The target is a probable dihydroneopterin aldolase from Cyanobacteriota.

Target sequence: MDTLNVKGIRAYGYTGYFDAEQFLGQWFEVDLTIWIDLAKAGQSDDLNDTLNYADAVAIVQKLIRESKFKMIEKLAEAIADAILGTGKTQQVKVALTKCQAPIPDFDGDVTLEILRSR

Starting minibinder sequence: FDPLIQRLIAANDEARGEGDEKYQKIIRKFAIVYQEEGLDNAMKWLSKEKDKKKQQRLLRVVNQ

Predicted starting complex, target first:
Amino acid sequence: MDTLNVKGIRAYGYTGYFDAEQFLGQWFEVDLTIWIDLAKAGQSDDLNDTLNYADAVAIVQKLIRESKFKMIEKLAEAIADAILGTGKTQQVKVALTKCQAPIPDFDGDVTLEILRSR
Amino acid sequence: FDPLIQRLIAANDEARGEGDEKYQKIIRKFAIVYQEEGLDNAMKWLSKEKDKKKQQRLLRVVNQ
């Protein structure tokens, strides 16, 4: 099955376990892998025959900006549900990164990756 | 209502407007240590920060 990959979706959000994360916010980055048959759009040259990746970006950014969950797992589930809810795909992989994980003595990133199907 | 938390929110908003993500990270880590472990522990954590310009900038916010 073909894939559409939308990488580097960034937005500022307030999901976080600590109160300070919810007051201050942080940058999140999302990569999507979307399983979708691309042959139809490849034949028709018609945007309606695929998932519009601009819509996918807007959906993810809106969820990051507007959600205030404690757990990034919940944010990732919400993103997967919204992409599947478009009806354009039956399977999505969501890689959600806290670009500035606020762990004292840790300068790396935290990435959660989930695979969801309908 | 905590005046230091309000100063940290303002500092974070300023850093965000400047695009200074590294300073935002320092502010956020400081705020977490402050809320979870108290000011003395947050100051000890901040004293270890190698970027002395950002360290001093945050110290000025804290000492307002």
């Amino acid at each position: 099955m073909d894939t559409l990959n939308v990488k580097g979706i960034r937005a500022y959000g307030y999901t976080g376990y600590f109160d300070a994360e919810q007051f201050l916010g942080q940058w999140f980055e999302v990569d999507l892998t979307i399983w979708i048959d691309l042959a139809k759009a490849g034949q028709s040259d018609d945007l309606n025959d695929t998932l519009n990746y601009a819509d996918a970006v807007a959906i993810v950014q809106k969820l990051i900006r507007e959600s205030k969950f404690k757990m990034i797992e919940k944010l990732a589930e919400a993103i997967a549900d919204a992409i599947l809810g478009t009806g354009k795909t039956q399977q999505v992989k969501v890689a959600l990164t806290k670009c500035q994980a606020p762990i004292p003595d840790f300068d790396g990133d935290v990435t959660l990756e989930i695979l969801r199907s309908r | 209502f905590d005046p230091l938390i309000q100063r940290l929110i303002a500092a974070n908003d300023e850093a965000r407007g400047e695009g200074d993500e590294k300073y935002q990270k320092i502010i956020r880590k400081f705020a977490i240590v402050y809320q979870e472990e108290g000011l003395d522990n947050a100051m000890k954590w901040l004293s270890k920060e190698k970027d002395k310009k950002k360290q001093q900038r945050l110290l000025r916010v804290v000492n307002q």

All structures and binding outcomes here are computed predictions, not measurements.

The first variant carries Gln24Met, in the binder's second helix, where the glutamine hydrogen-bonds to target Tyr12. Predicted affinity is essentially unchanged, so the starting design remains the parent, the best design so far and the base for further substitutions. Methionine rests against Tyr12, suggesting that nonpolar contact can stand in for the hydrogen bond.

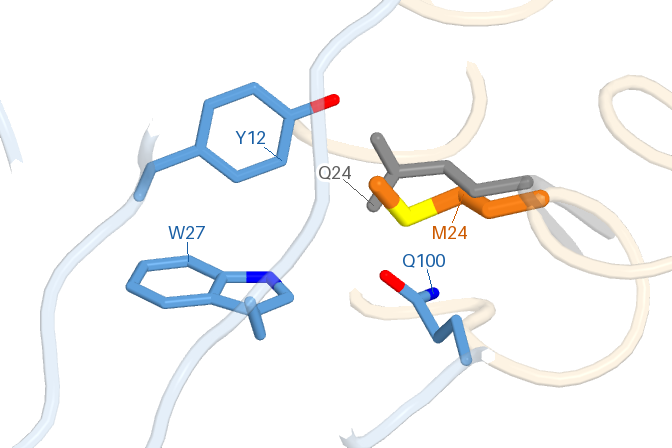
Gln24Met near target Tyr12, Trp27 and Gln100, with the old side chain in gray, the new one in orange and target residues in blue. Dashes in these pictures mark polar contacts in a single prediction; the text goes by what most predictions agree on, which may be fewer bonds.

Further along that helix, Gln35Val replaces a glutamine that hydrogen-bonds to the backbone of target Ala20. The substitution is expected to enhance affinity greatly, and this variant becomes the parent. Valine gives up the bond and meets target Phe23. Covering an aromatic ring with a compact hydrophobic group is probably worth more than a polar bond that competes with water.

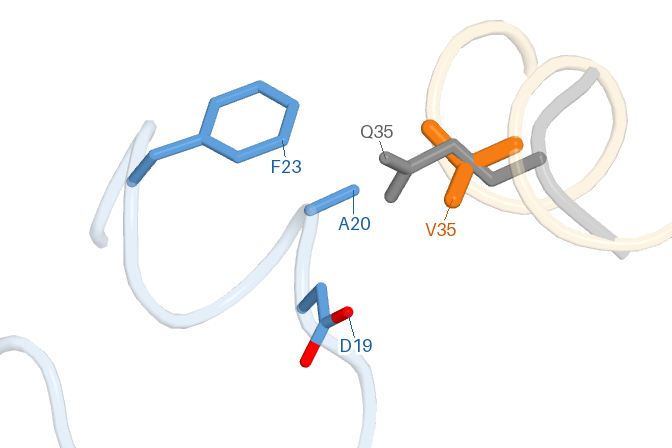
Gln35Val beside target Asp19, Ala20 and Phe23.

Val33Ala trims a second-helix residue that has no stable contact with the target in this parent. The two designs are level by the score, and valine stays. Alanine makes no lasting contact either, which may explain the indifference.

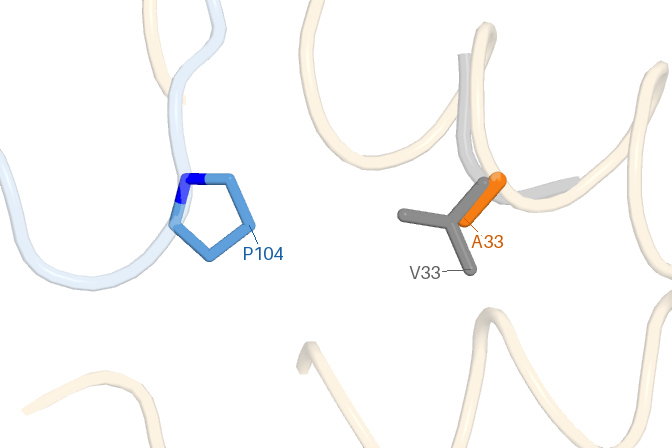
Val33Ala shown with target Pro104.

The next variant pairs Glu21Arg with Ala31Gly, both in the second helix. Binder Glu21 forms a salt bridge with target Arg10 and leans on Trp27, while Ala31 only grazes target Ala20 and Leu24. By the model, the variant is far less likely to bind, and it is dropped. Arginine keeps the Trp27 contact but puts a positive charge beside Arg10, and glycine just brushes Ala20. Charge repulsion and a helix loosened by glycine are both plausible causes.

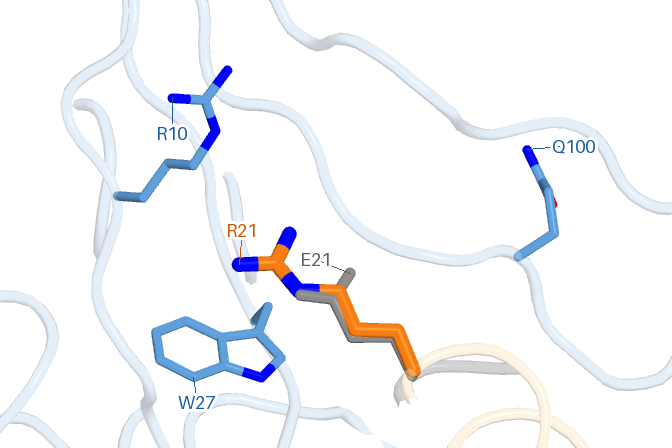
Glu21Arg near target Arg10, Trp27 and Gln100.

Arg28Tyr and Ile32Met change the middle of the second helix. Arg28 lies against target Leu24 and Gln26 and hydrogen-bonds to the Gln100 backbone, while Ile32 touches target Phe18, Glu21 and Pro102. The pair is markedly inferior by the score, so the parent stands. Tyrosine touches Leu24 and Gln100 and trades the backbone bond for one to target Glu21, a residue that methionine no longer reaches. A rigid ring or the loss of isoleucine's branched shape may spoil the fit, but the effects cannot be separated.

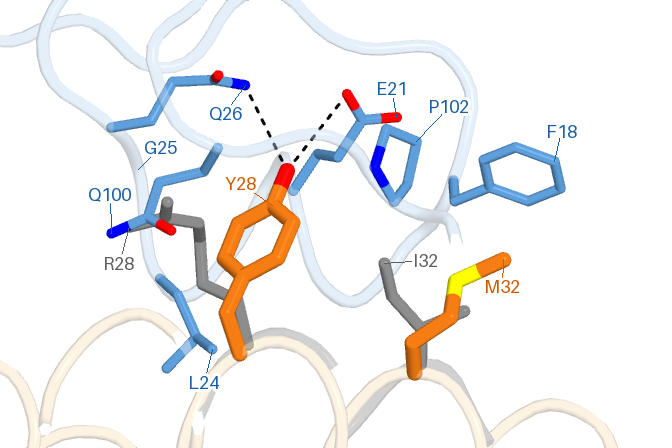
Arg28Tyr and Ile32Met among target Phe18, Glu21, Leu24, Gln26, Gln100 and Pro102.

In the first helix, Asn12Phe replaces an asparagine that hydrogen-bonds to target Tyr12 and to the backbone of Leu24, against which it also rests. This is expected to reduce affinity sharply, and it is not kept. The model cannot place the variant reliably, so its contacts are unknown. Phenylalanine's side chain cannot make those bonds and is probably too bulky for the site.

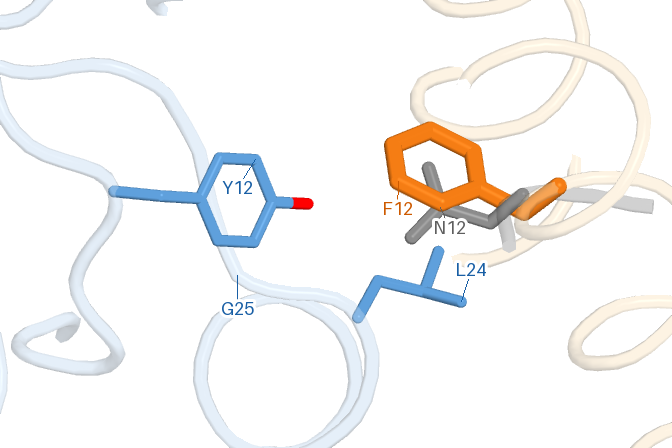
Asn12Phe with target Tyr12, Leu24 and Gly25.

Gln6Glu and Glu36Lys come together. Gln6, in the first helix, has no consistent partner on the target, and Glu36, in the second, touches target Phe18. The model finds binding much less likely, and neither is retained. Position 6 stays out of contact and lysine still touches Phe18. Binder Ile9 loses target Leu24, but that also happens with the harmless Val33Ala, so the contacts do not explain the drop.

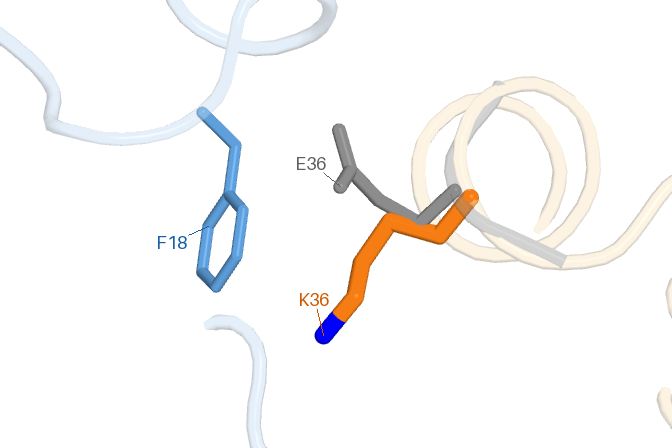
Glu36Lys next to target Phe18.

Another variant combines Ile9Trp with Glu21Met. Ile9, in the first helix, sits against target Phe23 and Leu24, while binder Glu21 pairs with target Arg10 and touches Trp27. By the score the result is far inferior, and the parent is unchanged. Tryptophan keeps isoleucine's partners and methionine keeps Trp27, but the salt bridge is gone. That loss is a likely cause, though tryptophan's bulk may contribute.

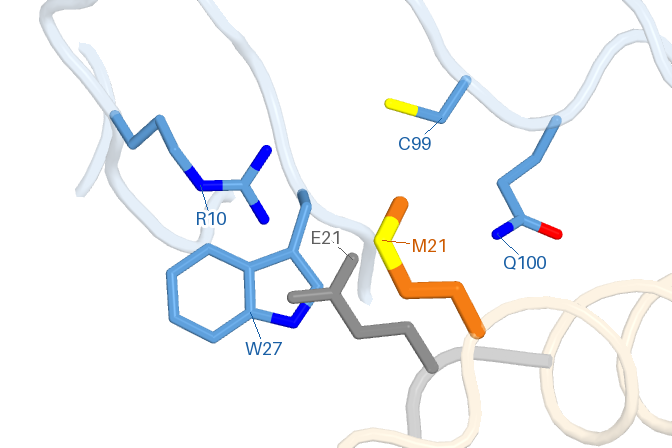
Glu21Met near target Arg10, Trp27, Cys99 and Gln100.

Glu21Tyr alters the binder's contact with target Arg10 and Trp27 with no accompanying substitution. It is expected to reduce affinity, so glutamate stays. Tyrosine still touches Trp27 and hydrogen-bonds to Arg10. A neutral hydrogen bond apparently cannot replace the attraction between opposite charges.

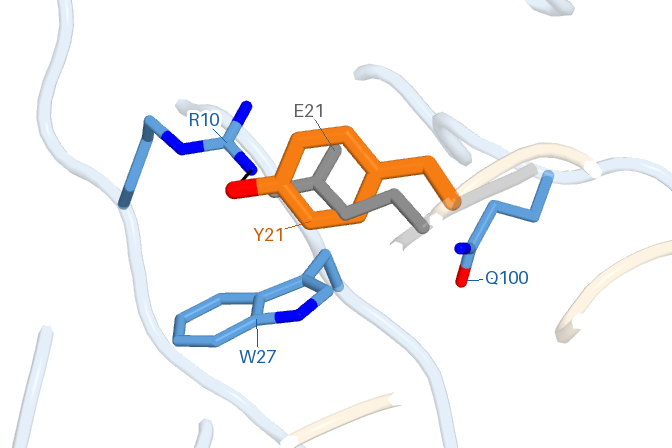
Glu21Tyr beside target Arg10, Trp27 and Gln100.

Lys29Leu replaces a second-helix lysine that lies along target Pro102 and Pro104 and hydrogen-bonds to the Phe106 backbone. The variant is superior by the score, and Leu29 joins Val35 in the parent. Leucine loses the bond but touches Pro102, Ile103 and Pro104. This stretch of target loop is nonpolar, so it probably suits leucine better than a charged side chain.

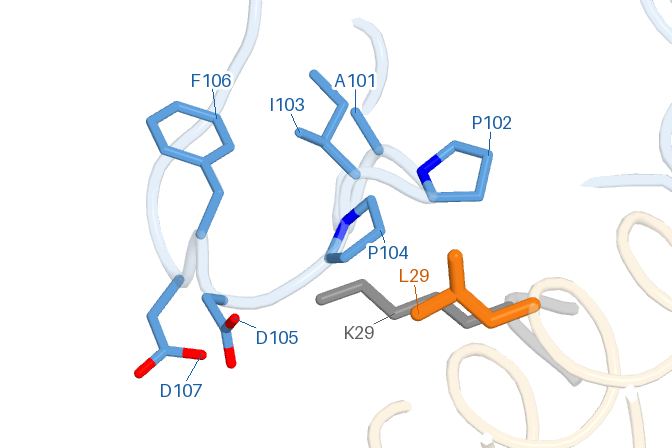
Lys29Leu along the target loop from Ala101 to Asp107.

Ile5Thr and Trp45Leu alter the first and third helices. Ile5 contacts target Phe23, and Trp45 only skims target Pro104. This variant is more likely to bind, by the model, and both substitutions pass into the parent. Threonine keeps the Phe23 contact and leucine settles against Pro104. Elsewhere, binder Phe1, Lys25 and Ile32 gain contact with target Phe23, Ala101 and Glu21, respectively, while Leu29 loses target Ile103. Smaller side chains may let the binder seat better, but neither substitution can be credited alone.

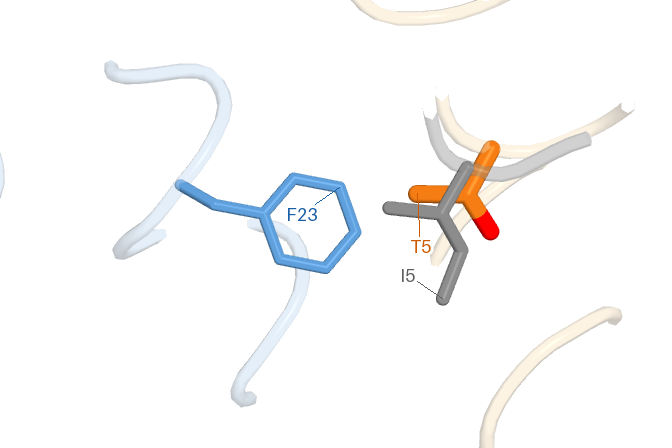
Ile5Thr next to target Phe23.

Leu45Val shortens the binder residue that now touches target Pro104. Expected affinity hardly moves, and leucine is retained. Valine has no stable target contact, while binder Arg28 picks up target Pro102. Either the contact from position 45 matters little or the new one offsets its loss.

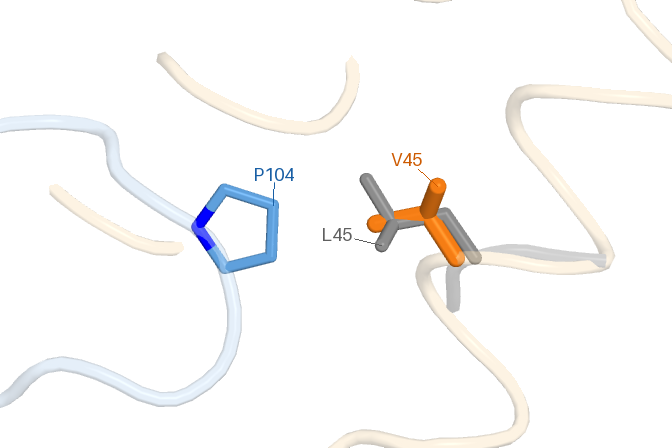
Leu45Val shown with target Pro104.

Gln24His returns to the binder glutamine that hydrogen-bonds to target Tyr12. A large reduction in affinity is expected, and the variant is set aside. Histidine touches and hydrogen-bonds to both target Tyr12 and Gln100, and new polar contacts form nearby. However, binder Glu21 loses target Trp27, and binder Lys25 loses target Ala101 and Pro102. The rigid ring may shift its neighbors in a way that flexible glutamine and methionine do not. Added hydrogen bonds need not make a better interface.

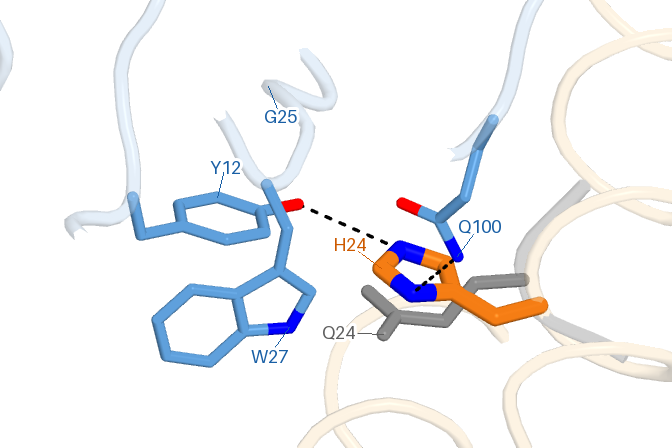
Gln24His among target Tyr12, Gly25, Trp27 and Gln100.

Phe1Met is paired with Arg28Lys. Phe1, at the binder's N-terminus, touches target Phe23. Arg28 meets target Glu21, Leu24 and Gln26 and bonds to the Gln100 backbone. The variant is inferior by the score and is not carried forward. Lysine preserves the backbone bond, hydrogen-bonds to Gln26 and reaches Pro102, whereas methionine makes no lasting contact. Losing the aromatic contact with Phe23 may be the cost, although lysine or shifts at binder Ile9 and Lys25 could also be responsible.

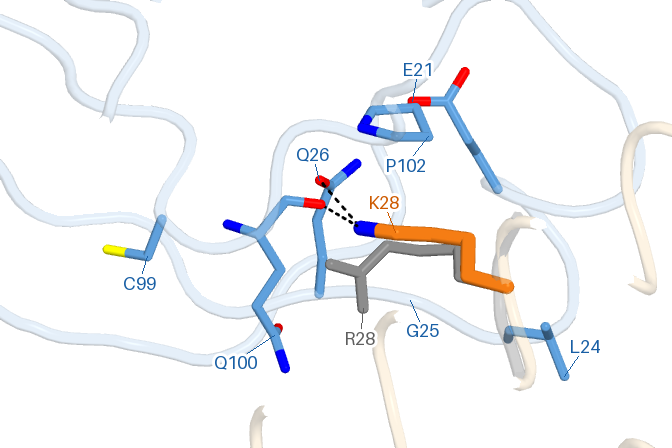
Arg28Lys near target Glu21, Leu24, Gln26, Gln100 and Pro102.

Ile32Arg changes the binder residue that lies against target Phe18, Glu21 and Pro102. Binding becomes far less likely, by the model, so isoleucine remains. Arginine keeps Phe18 and Pro102 and bonds to the Pro102 backbone, but loses target Glu21. Drawing a charged group out of water onto this largely nonpolar patch probably costs more than the bond returns.

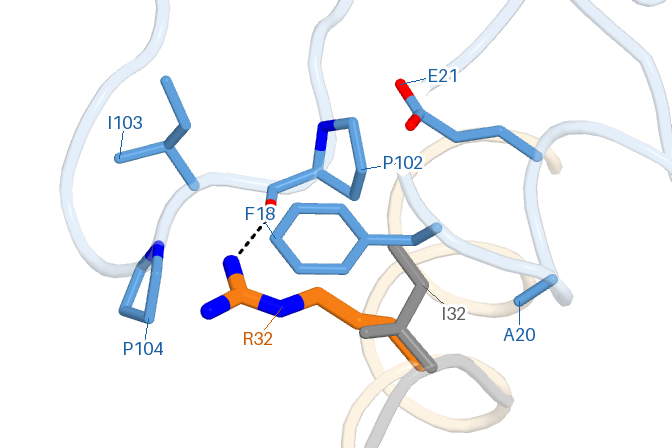
Ile32Arg with target Phe18, Glu21, Pro102 and Pro104.

Arg28Leu replaces the binder arginine that touches target Glu21, Leu24 and Gln26 and bonds to the Gln100 backbone. The variant is comparable to the parent by the score, and arginine stays. Leucine loses the bond, keeps the other partners and adds target Ala20 and Pro102, while binder Lys25 loses part of its hold on the target loop. Broader nonpolar contact seems to balance these losses.

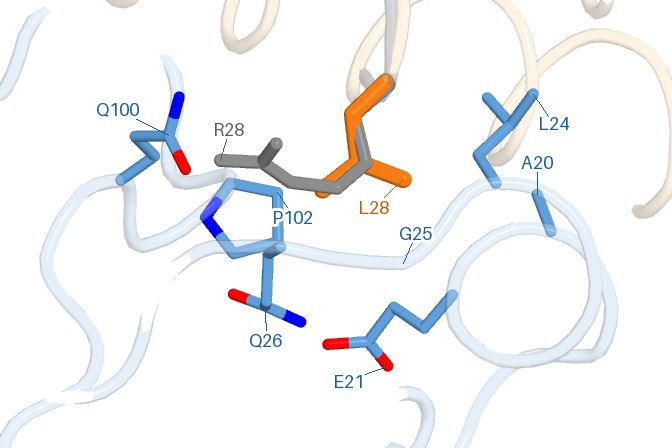
Arg28Leu among target Ala20, Glu21, Leu24, Gln26, Gln100 and Pro102.

Glu21Asp is then combined with Arg28Leu, changing both the binder glutamate that meets target Arg10 and Trp27 and the arginine bonded to the target's Gln100 backbone. The model rates binding about as likely as before, and the parent is kept. Leucine makes the same contacts as it does alone. Aspartate loses Trp27 but holds the salt bridge to Arg10, and its backbone bonds to Gln100. This suggests that charge matters more than length at binder position 21.

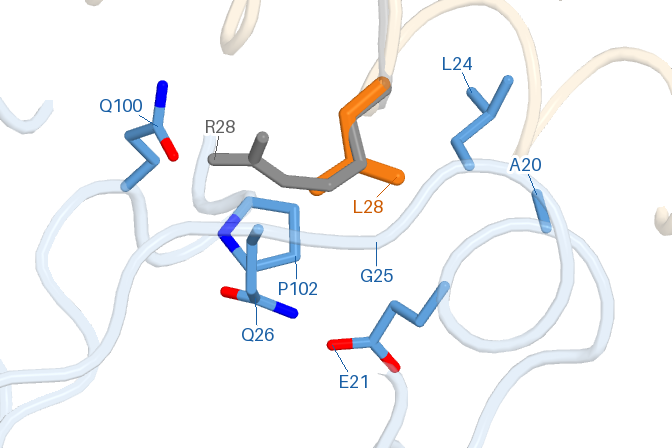
Arg28Leu, in the variant that also carries Glu21Asp, near target Ala20, Glu21, Leu24, Gln26 and Pro102.

The best design overall carries Ile5Thr, Lys29Leu, Gln35Val and Trp45Leu. Together they are expected to enhance affinity greatly over the starting design, and the interface is predicted with confidence.

Final sequence: FDPLTQRLIAANDEARGEGDEKYQKIIRLFAIVYVEEGLDNAMKLLSKEKDKKKQQRLLRVVNQ

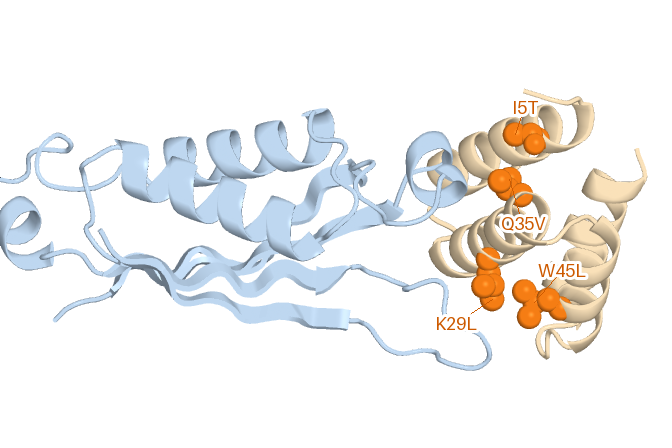
The final complex, with the target in pale blue, the binder in pale orange and the side chains that differ from the start as orange spheres.

Against this target, the predictions favor hydrophobic side chains of modest size on the nonpolar patches. Binder Val35 gives the clearest gain, joining Phe1, Thr5 and Ile9 around target Phe23. Binder Leu29 covers target Pro102 and Pro104, and binder Ile32 spans target Phe18 and Pro102. Thr5 and Leu45 are favored as a pair, though valine serves about as well at 45.

Among polar contacts, the predictions favor an acidic residue at binder position 21, facing target Arg10, and a small hydrogen-bonding asparagine at 12, facing target Tyr12 and the Leu24 backbone. There is some freedom elsewhere in the binder: position 24 accepts glutamine or methionine, 28 accepts arginine or leucine, and 33 accepts valine or alanine.

The predictions disfavor phenylalanine at binder position 12, histidine at 24, arginine at 32 and loss of the negative charge at 21. Phe1Met, Gln6Glu, Ile9Trp, Arg28Tyr, Arg28Lys, Ala31Gly, Ile32Met and Glu36Lys also call for caution, though each appears only in an inferior pair, so its own effect is unknown.